# Designing a minibinder against a Spirulina NfeD family protein

The target is an NfeD family protein from Spirulina, possibly a single domain of it.

Target sequence: MNTRFLVNQPQFFPTPIPGVITDTVTLDQKGRIRFQGSFYPAQLAEQNMSDELSPGTTVQVLGRLGITLLIRPV

The site combines strand residues, including the target's Arg32, Ser38, Phe39, Tyr40 and Arg64, with loop residues such as its Gly37 and Ile67. The binder has 77 residues and meets this surface through its second helix and its second and third strands.

Starting binder: SKKKLAKRLKKIFRKWLRENNIPFEILSLEIEKGDVSGRLRDLDNKGREESVEFPVDKSDEKNLQEFKGNIDLLRSQ

A model of the two together, with the target as the first chain:
């Protein structure tokens, strides 16, 4: 039995903050983002995305789930 | 080697945590597929487990800067 039910819930910023993809993000795959001077894992915040986000793409960072940033296209 | 670097970084990160009175305990630190990957315990939140993850660099200072950034984000809410 997994005892991690008290684990992370999403925490959202008051307003989206920009970041730049450094490793590709898809619906099925976390990638990497440069955000506020540091690198973080990144995943799409919503399931309605049809495209992958390639390195160099500017995105909006909506919040985080643990250390993973939740992002959407501009 | 990766194990030697991980052991050295763990010492550096623990020193920084102690010096700044940051109540996180490093449970494990490894270098996996070019990333520093760590599991931590937040001692002020009933021991809640957190993680850090960022690309490894050759410079101890850069690795520490990335660790600091991750910690700051974890503490920012």
């Amino acid at each position: 039995m997994n005892t991690r039910f008290l684990v992370n819930q999403p925490q959202f910023f008051p307003t989206p903050i920009p970041g730049v993809i450094t490793d590709t993000v898809t619906l099925d795959q976390k990638g990497r983002i440069r955000f506020q001077g540091s690198f973080y894992p990144a995943q799409l915040a919503e399931q309605n995305m049809s495209d992958e986000l390639s390195p160099g793409t500017t995105v909006q960072v909506l919040g985080r789930l643990g250390i993973t940033l939740l992002i959407r296209p501009v | 080697s990766k194990k030697k670097l991980a052991k050295r970084l763990k010492k550096i990160f623990r020193k920084w945590l102690r010096e700044n009175n940051i109540p996180f305990e490093i449970l494990s630190l490894e270098i996996e597929k070019g990333d520093v990957s760590g599991r931590l315990r937040d001692l002020d939140n009933k021991g809640r487990e957190e993680s850090v993850e960022f690309p490894v660099d050759k410079s101890d200072e850069k690795n520490l800067q990335e660790f600091k950034g991750n910690i700051d984000l974890l503490r920012s809410q």

All structures and binding effects here are inferred by computation, and none has been observed experimentally. Each variant is built from and compared with the working design, the best so far. Residues belong to the binder unless identified as the target's.

## Position 66 and the third strand

Ser51→Pro with Glu66→Met: binding is predicted to deteriorate sharply versus the starting design, and no reliable complex emerges. Glu66, on the second helix, forms a salt bridge with target Arg34, hydrogen-bonds to the backbone of target Phe39 and packs against that residue. Methionine cannot keep the salt bridge. Ser51 only grazes target Ile67, but proline could distort its strand, so either change may be responsible.

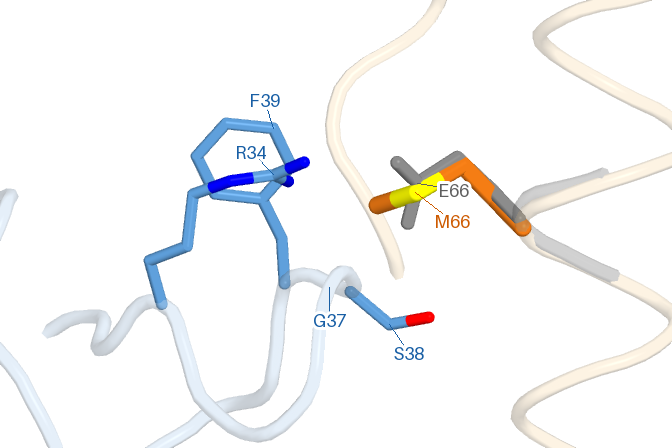
Glu66→Met overlaid on the earlier pose near target Arg34 and Phe39, with the old side chain gray, the new one orange and target residues blue. Only one of the repeated predictions is pictured each time, with dashes for its possible hydrogen bonds; only those that persist from model to model count as bonds in the text.

If Glu66→His is introduced alone, the predicted verdict is impaired binding. Histidine still packs against target Phe39 and gains a hydrogen bond to target Ser38. That apparently does not repay the loss of glutamate's salt bridge and its bond to the target backbone.

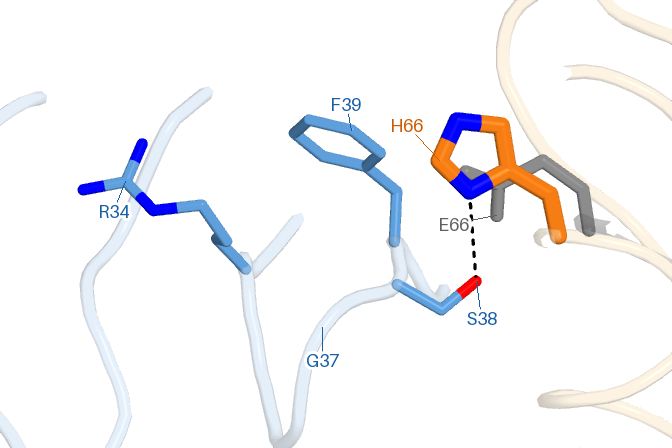
Glu66→His beside target Arg34, Ser38 and Phe39.

The variant with Arg48→Met and Glu66→Phe, set against the starting design, is predicted to bind more strongly. Phe66 gives up the salt bridge but packs against target Phe39, and its backbone hydrogen-bonds to target Ser38. Three neighbors gain contacts: Gln65 bonds to the backbone of target Gly37, Asn70 bonds to target Ser38, and Leu73 packs against target Phe13.

Position 48, on the third strand, merely shifts from brushing target Leu6 to brushing target Asn8. A large nonpolar ring seating the helix better is a plausible explanation, though the two changes are not separated. Both enter the working design.

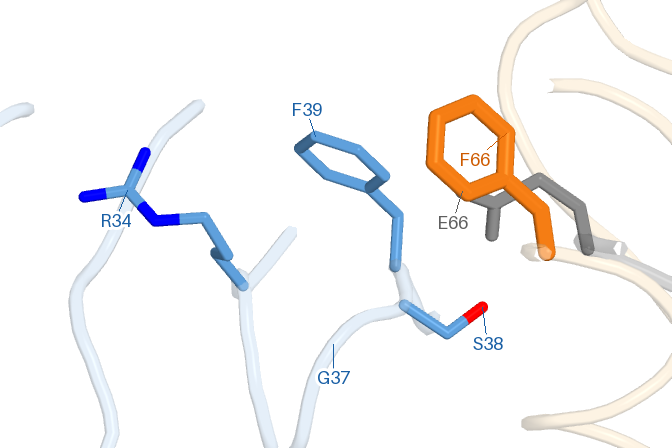
Glu66→Phe beside target Arg34, Ser38 and Phe39.

Glu50→Gln: predicted binding holds about steady. This third-strand glutamate has no lasting target contact, whereas glutamine hydrogen-bonds to target Asn8. Meanwhile, Leu73 loses its packing against target Phe13. An extra hydrogen bond need not bring a net gain, and the working design keeps Glu50.

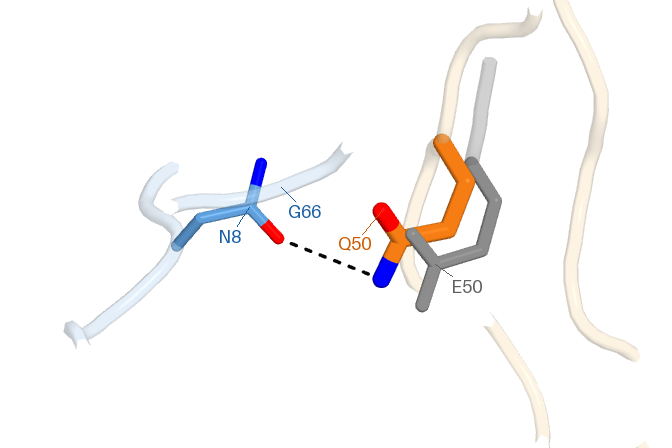
Glu50→Gln with target Asn8 and Gly66.

## The second helix and the neighboring strand

If Leu74→Glu is introduced, the expected result is severe impairment, with no dependable binding pose. Leu74, late in the second helix, packs against target Ile67 while its backbone hydrogen-bonds to target Arg64. Glutamate has the same backbone atoms, but its charge is probably a poor partner for isoleucine, even with an arginine nearby.

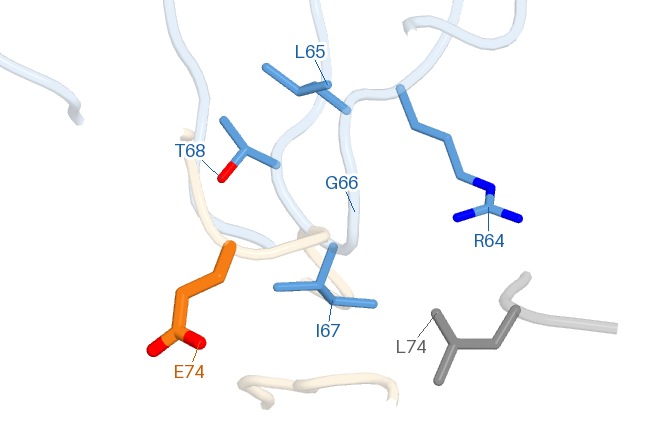
Leu74→Glu overlaid on the earlier pose near target Arg64 and Ile67.

The variant with Ser51→Lys and Glu53→Ser is predicted to be a much weaker binder than the working design. Yet position 51 still grazes target Ile67, position 53 still packs against target Pro41, and Phe66 even adds packing against target Ser38. The contacts do not explain the decline, and neither strand change can be singled out.

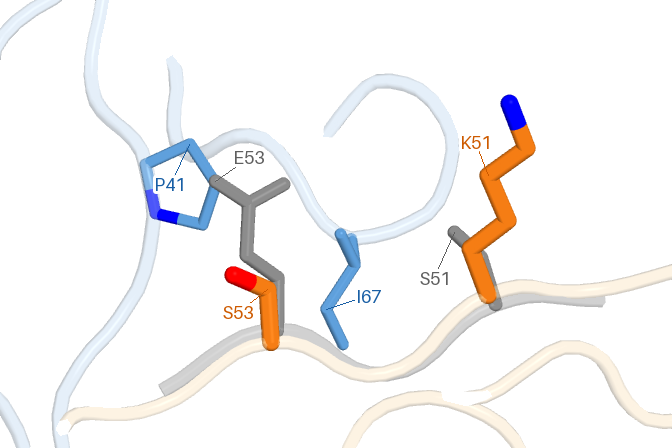
Ser51→Lys and Glu53→Ser with target Pro41 and Ile67.

Phe54→Ile with Leu74→Met: computed binding deteriorates greatly, and the binder's placement becomes uncertain. Phe54, on the third strand, makes only glancing contact with target Phe39, while Leu74 rests against target Ile67. Both replacements are hydrophobic, so shape may matter at one or both positions.

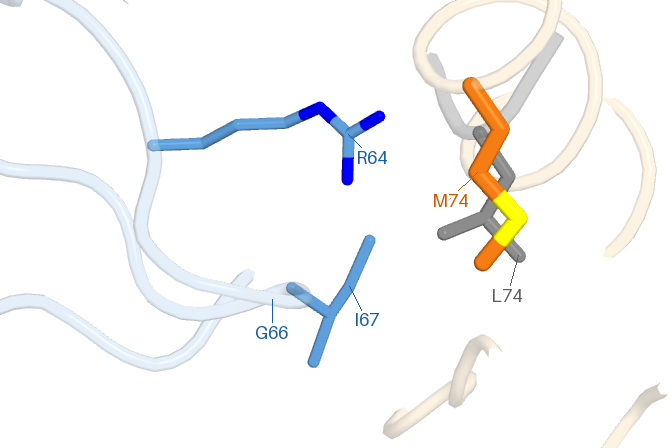
Leu74→Met near target Arg64 and Ile67.

If Phe66→Lys is introduced, the prediction is weaker binding. Lysine keeps the backbone bond to target Ser38 and the packing against target Phe39, and Met48 gains packing against target Arg4. However, Gln65 loses its bond to target Gly37. A flexible, charged chain may support this part of the helix less well than the ring does.

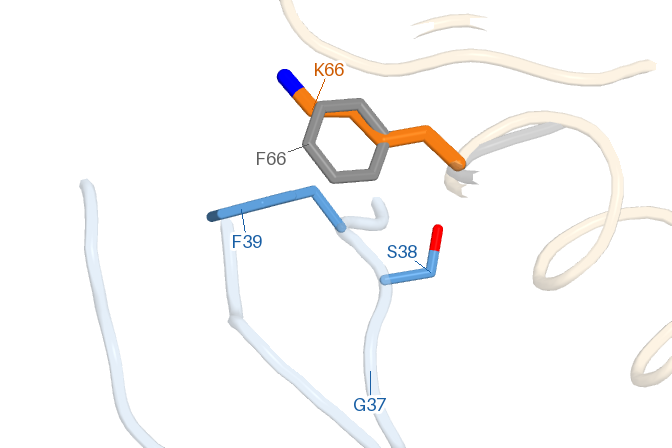
Phe66→Lys beside target Gly37, Ser38 and Phe39.

The Phe54→Glu variant is predicted to bind far more weakly, and yields no trustworthy pose. The slight contact between Phe54 and target Phe39 hardly accounts for this. The ring may instead support the binder's own fold, a role that a charged side chain would fill poorly.

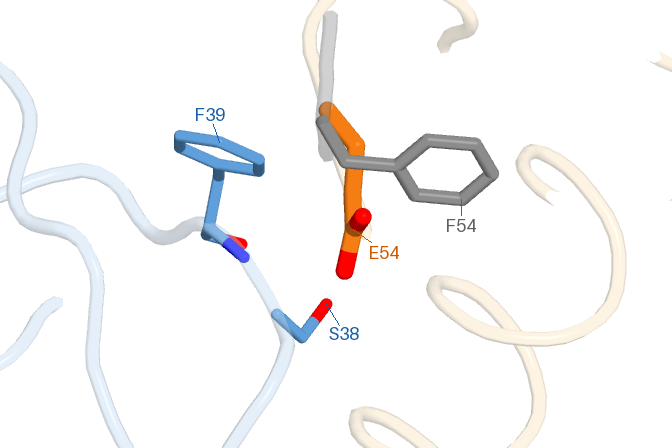
Phe54→Glu overlaid on the earlier pose near target Ser38 and Phe39.

Leu73→Ala: modelled binding falls steeply, with no convincing complex. From the second helix, Leu73 packs against the target's Phe13, Tyr40 and Arg64. Alanine's methyl group is probably too short to fill the space among them.

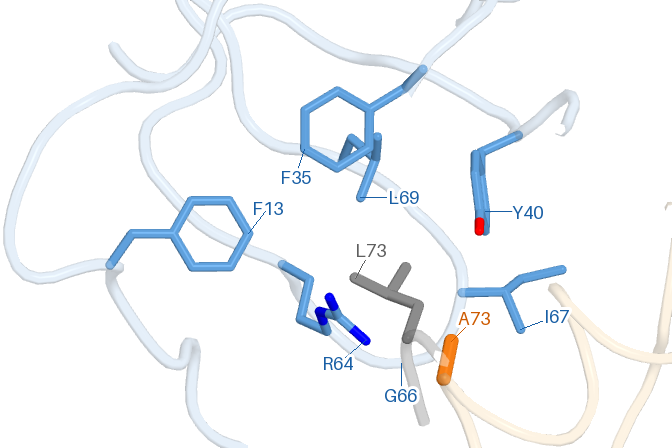
Leu73→Ala among target Phe13, Tyr40 and Arg64.

## Contacts around target Arg32 and Phe39

If Asp35→Thr is introduced, the predicted verdict is improvement. On the second strand, aspartate's salt bridge with target Arg32 becomes a hydrogen bond from threonine. Salt bridges exposed to water often contribute little, and threonine's branched side chain suits strands, so it may steady the fold while retaining a polar contact. Thr35 joins the working design.

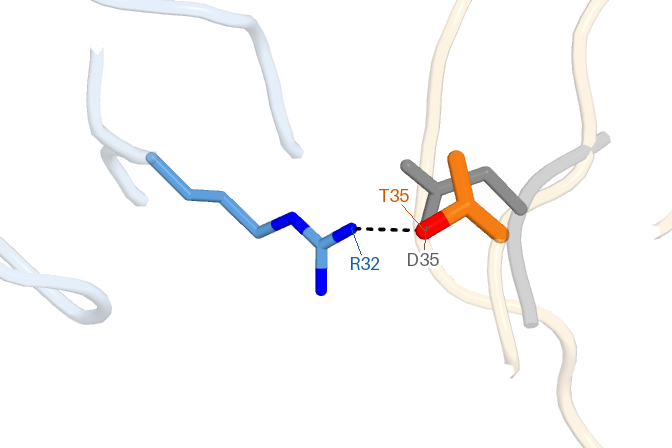
Asp35→Thr beside target Arg32.

The Phe66→Ile variant, set against this updated working design, is expected to bind more weakly. Isoleucine preserves the contacts with target Ser38 and Phe39, but the bond from Gln65 to target Gly37 disappears, as it does with lysine. Hydrophobicity alone seems insufficient, which suggests that phenylalanine's size and flat shape matter.

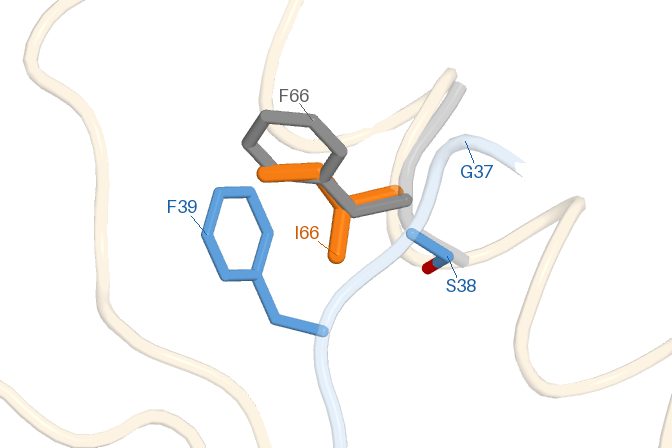
Phe66→Ile beside target Gly37, Ser38 and Phe39.

## The end of the helix and the loop beyond

Leu74→Arg: binding is predicted to deteriorate drastically, leaving no well-defined pose. Arginine replaces the leucine that packs against target Ile67 and brings positive charge close to target Arg64. Because glutamate also fares badly, losing the nonpolar fit is a likelier common cause than the sign of the charge.

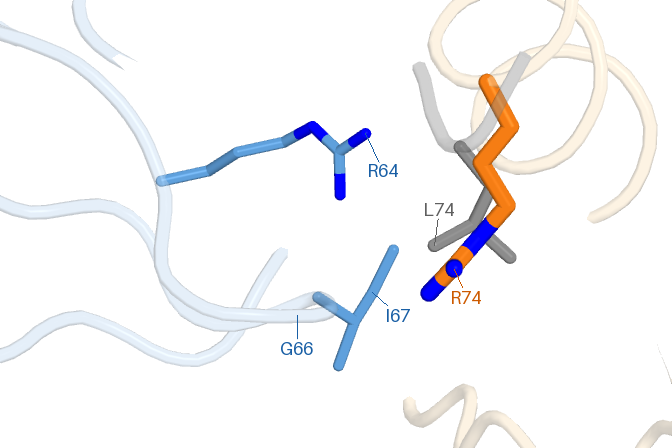
Leu74→Arg overlaid on the earlier pose near target Arg64 and Ile67.

If Glu50→Ala and Ser76→Arg are introduced, the predicted verdict is essentially no change. Position 50 has no persistent target contact either way. In the loop after the helix, Ser76 skims target Gln11 and Arg64, whereas arginine packs against target Phe13 and hydrogen-bonds to target Gln36. These contacts bring no clear net benefit, and neither change is kept.

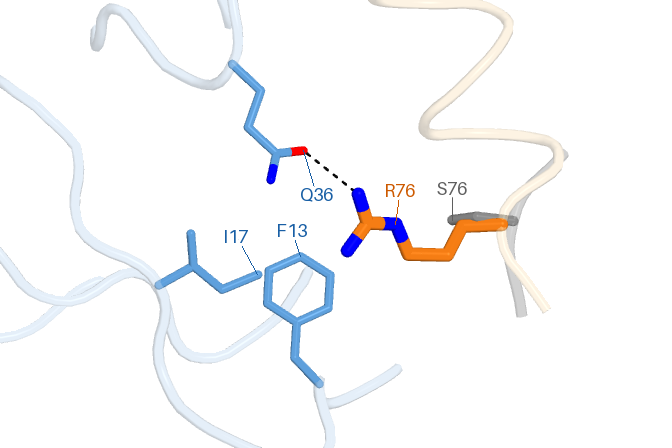
Ser76→Arg near target Phe13 and Gln36.

## The helix face against target Tyr40

The variant with Ser51→Tyr and Gly69→Val is predicted to be a far weaker binder, without a credible pose. Gly69 lies close enough for its backbone to hydrogen-bond to target Tyr40, so valine may crowd the interface. Tyrosine also adds bulk where Ser51 grazes target Ile67, leaving the cause ambiguous.

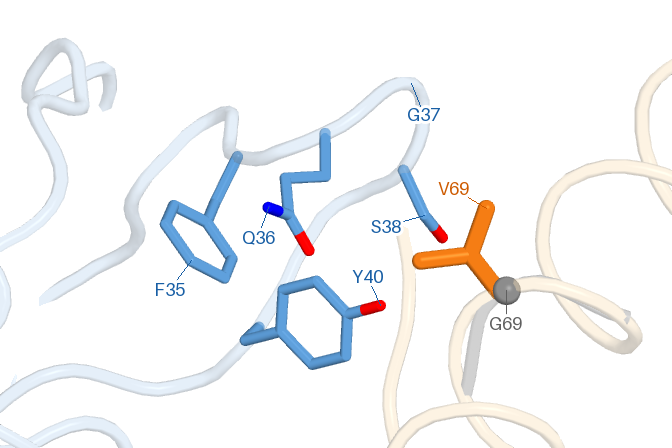
Gly69→Val overlaid on the earlier pose near target Ser38 and Tyr40.

Gly69→Phe: predicted binding drops heavily, and the pose again cannot be trusted. This time position 69 changes alone. Glycine's lack of a side chain probably lets the helix approach target Tyr40, and either a ring or a valine would obstruct that approach.

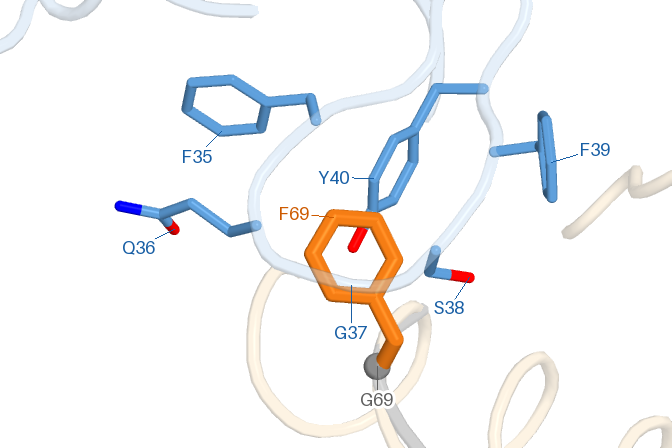
Gly69→Phe overlaid on the earlier pose near target Ser38, Phe39 and Tyr40.

If Met48→Ile and Asn70→Glu are introduced, the computed verdict is major impairment, with no reliable placement. Met48 has no stable target contact. Asn70 hydrogen-bonds to target Ser38 and the backbone of target Phe39, and packs against target Tyr40 and Ile67. Glutamate is longer, charged and lacks the amide's hydrogen-bond donor, making it the likelier cause, although the pair is not separated.

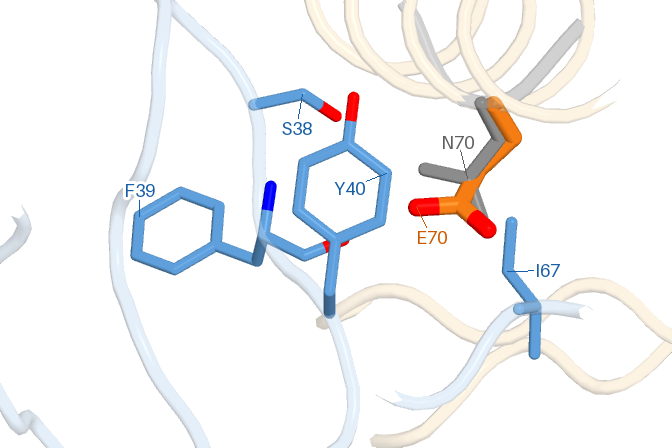
Asn70→Glu overlaid on the earlier pose near target Ser38, Phe39, Tyr40 and Ile67.

## What the target wants from a binder

The best design overall carries Asp35→Thr, Arg48→Met and Glu66→Phe. It is predicted to bind far better than the starting design, with a confidently modelled interface.

Final binder: SKKKLAKRLKKIFRKWLRENNIPFEILSLEIEKGTVSGRLRDLDNKGMEESVEFPVDKSDEKNLQFFKGNIDLLRSQ

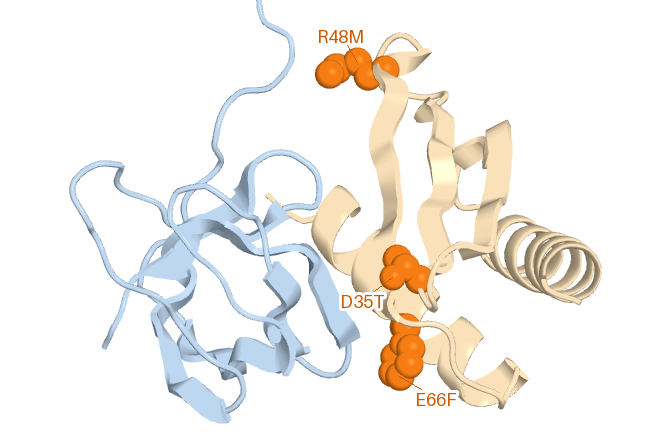
The final complex, with the target pale blue, the binder pale orange and side chains that differ from the start as orange spheres.

The predictions favor a closely fitted second helix. That means phenylalanine at 66 against target Phe39, glycine at 69 beside target Tyr40, leucine at 73 among target Phe13, Tyr40 and Arg64, and leucine at 74 against target Ile67. The amides of Gln65 and Asn70 supply hydrogen bonds along the target's Gly37 to Phe39, though neither is tested alone.

On the strands, the predictions favor neutral, polar threonine at 35 facing target Arg32, and retaining Phe54. Glu53 packs against target Pro41, and the untested Pro55 against target Arg32 and Phe39. Added contacts at 50 and 76 offer no evident gain.

They argue against bulk at 69, a small side chain at 73, charge at 54 or 74, and histidine, lysine or isoleucine at 66. Replacing Ser51 also calls for caution, since every variant that does so fares badly, although always alongside another change.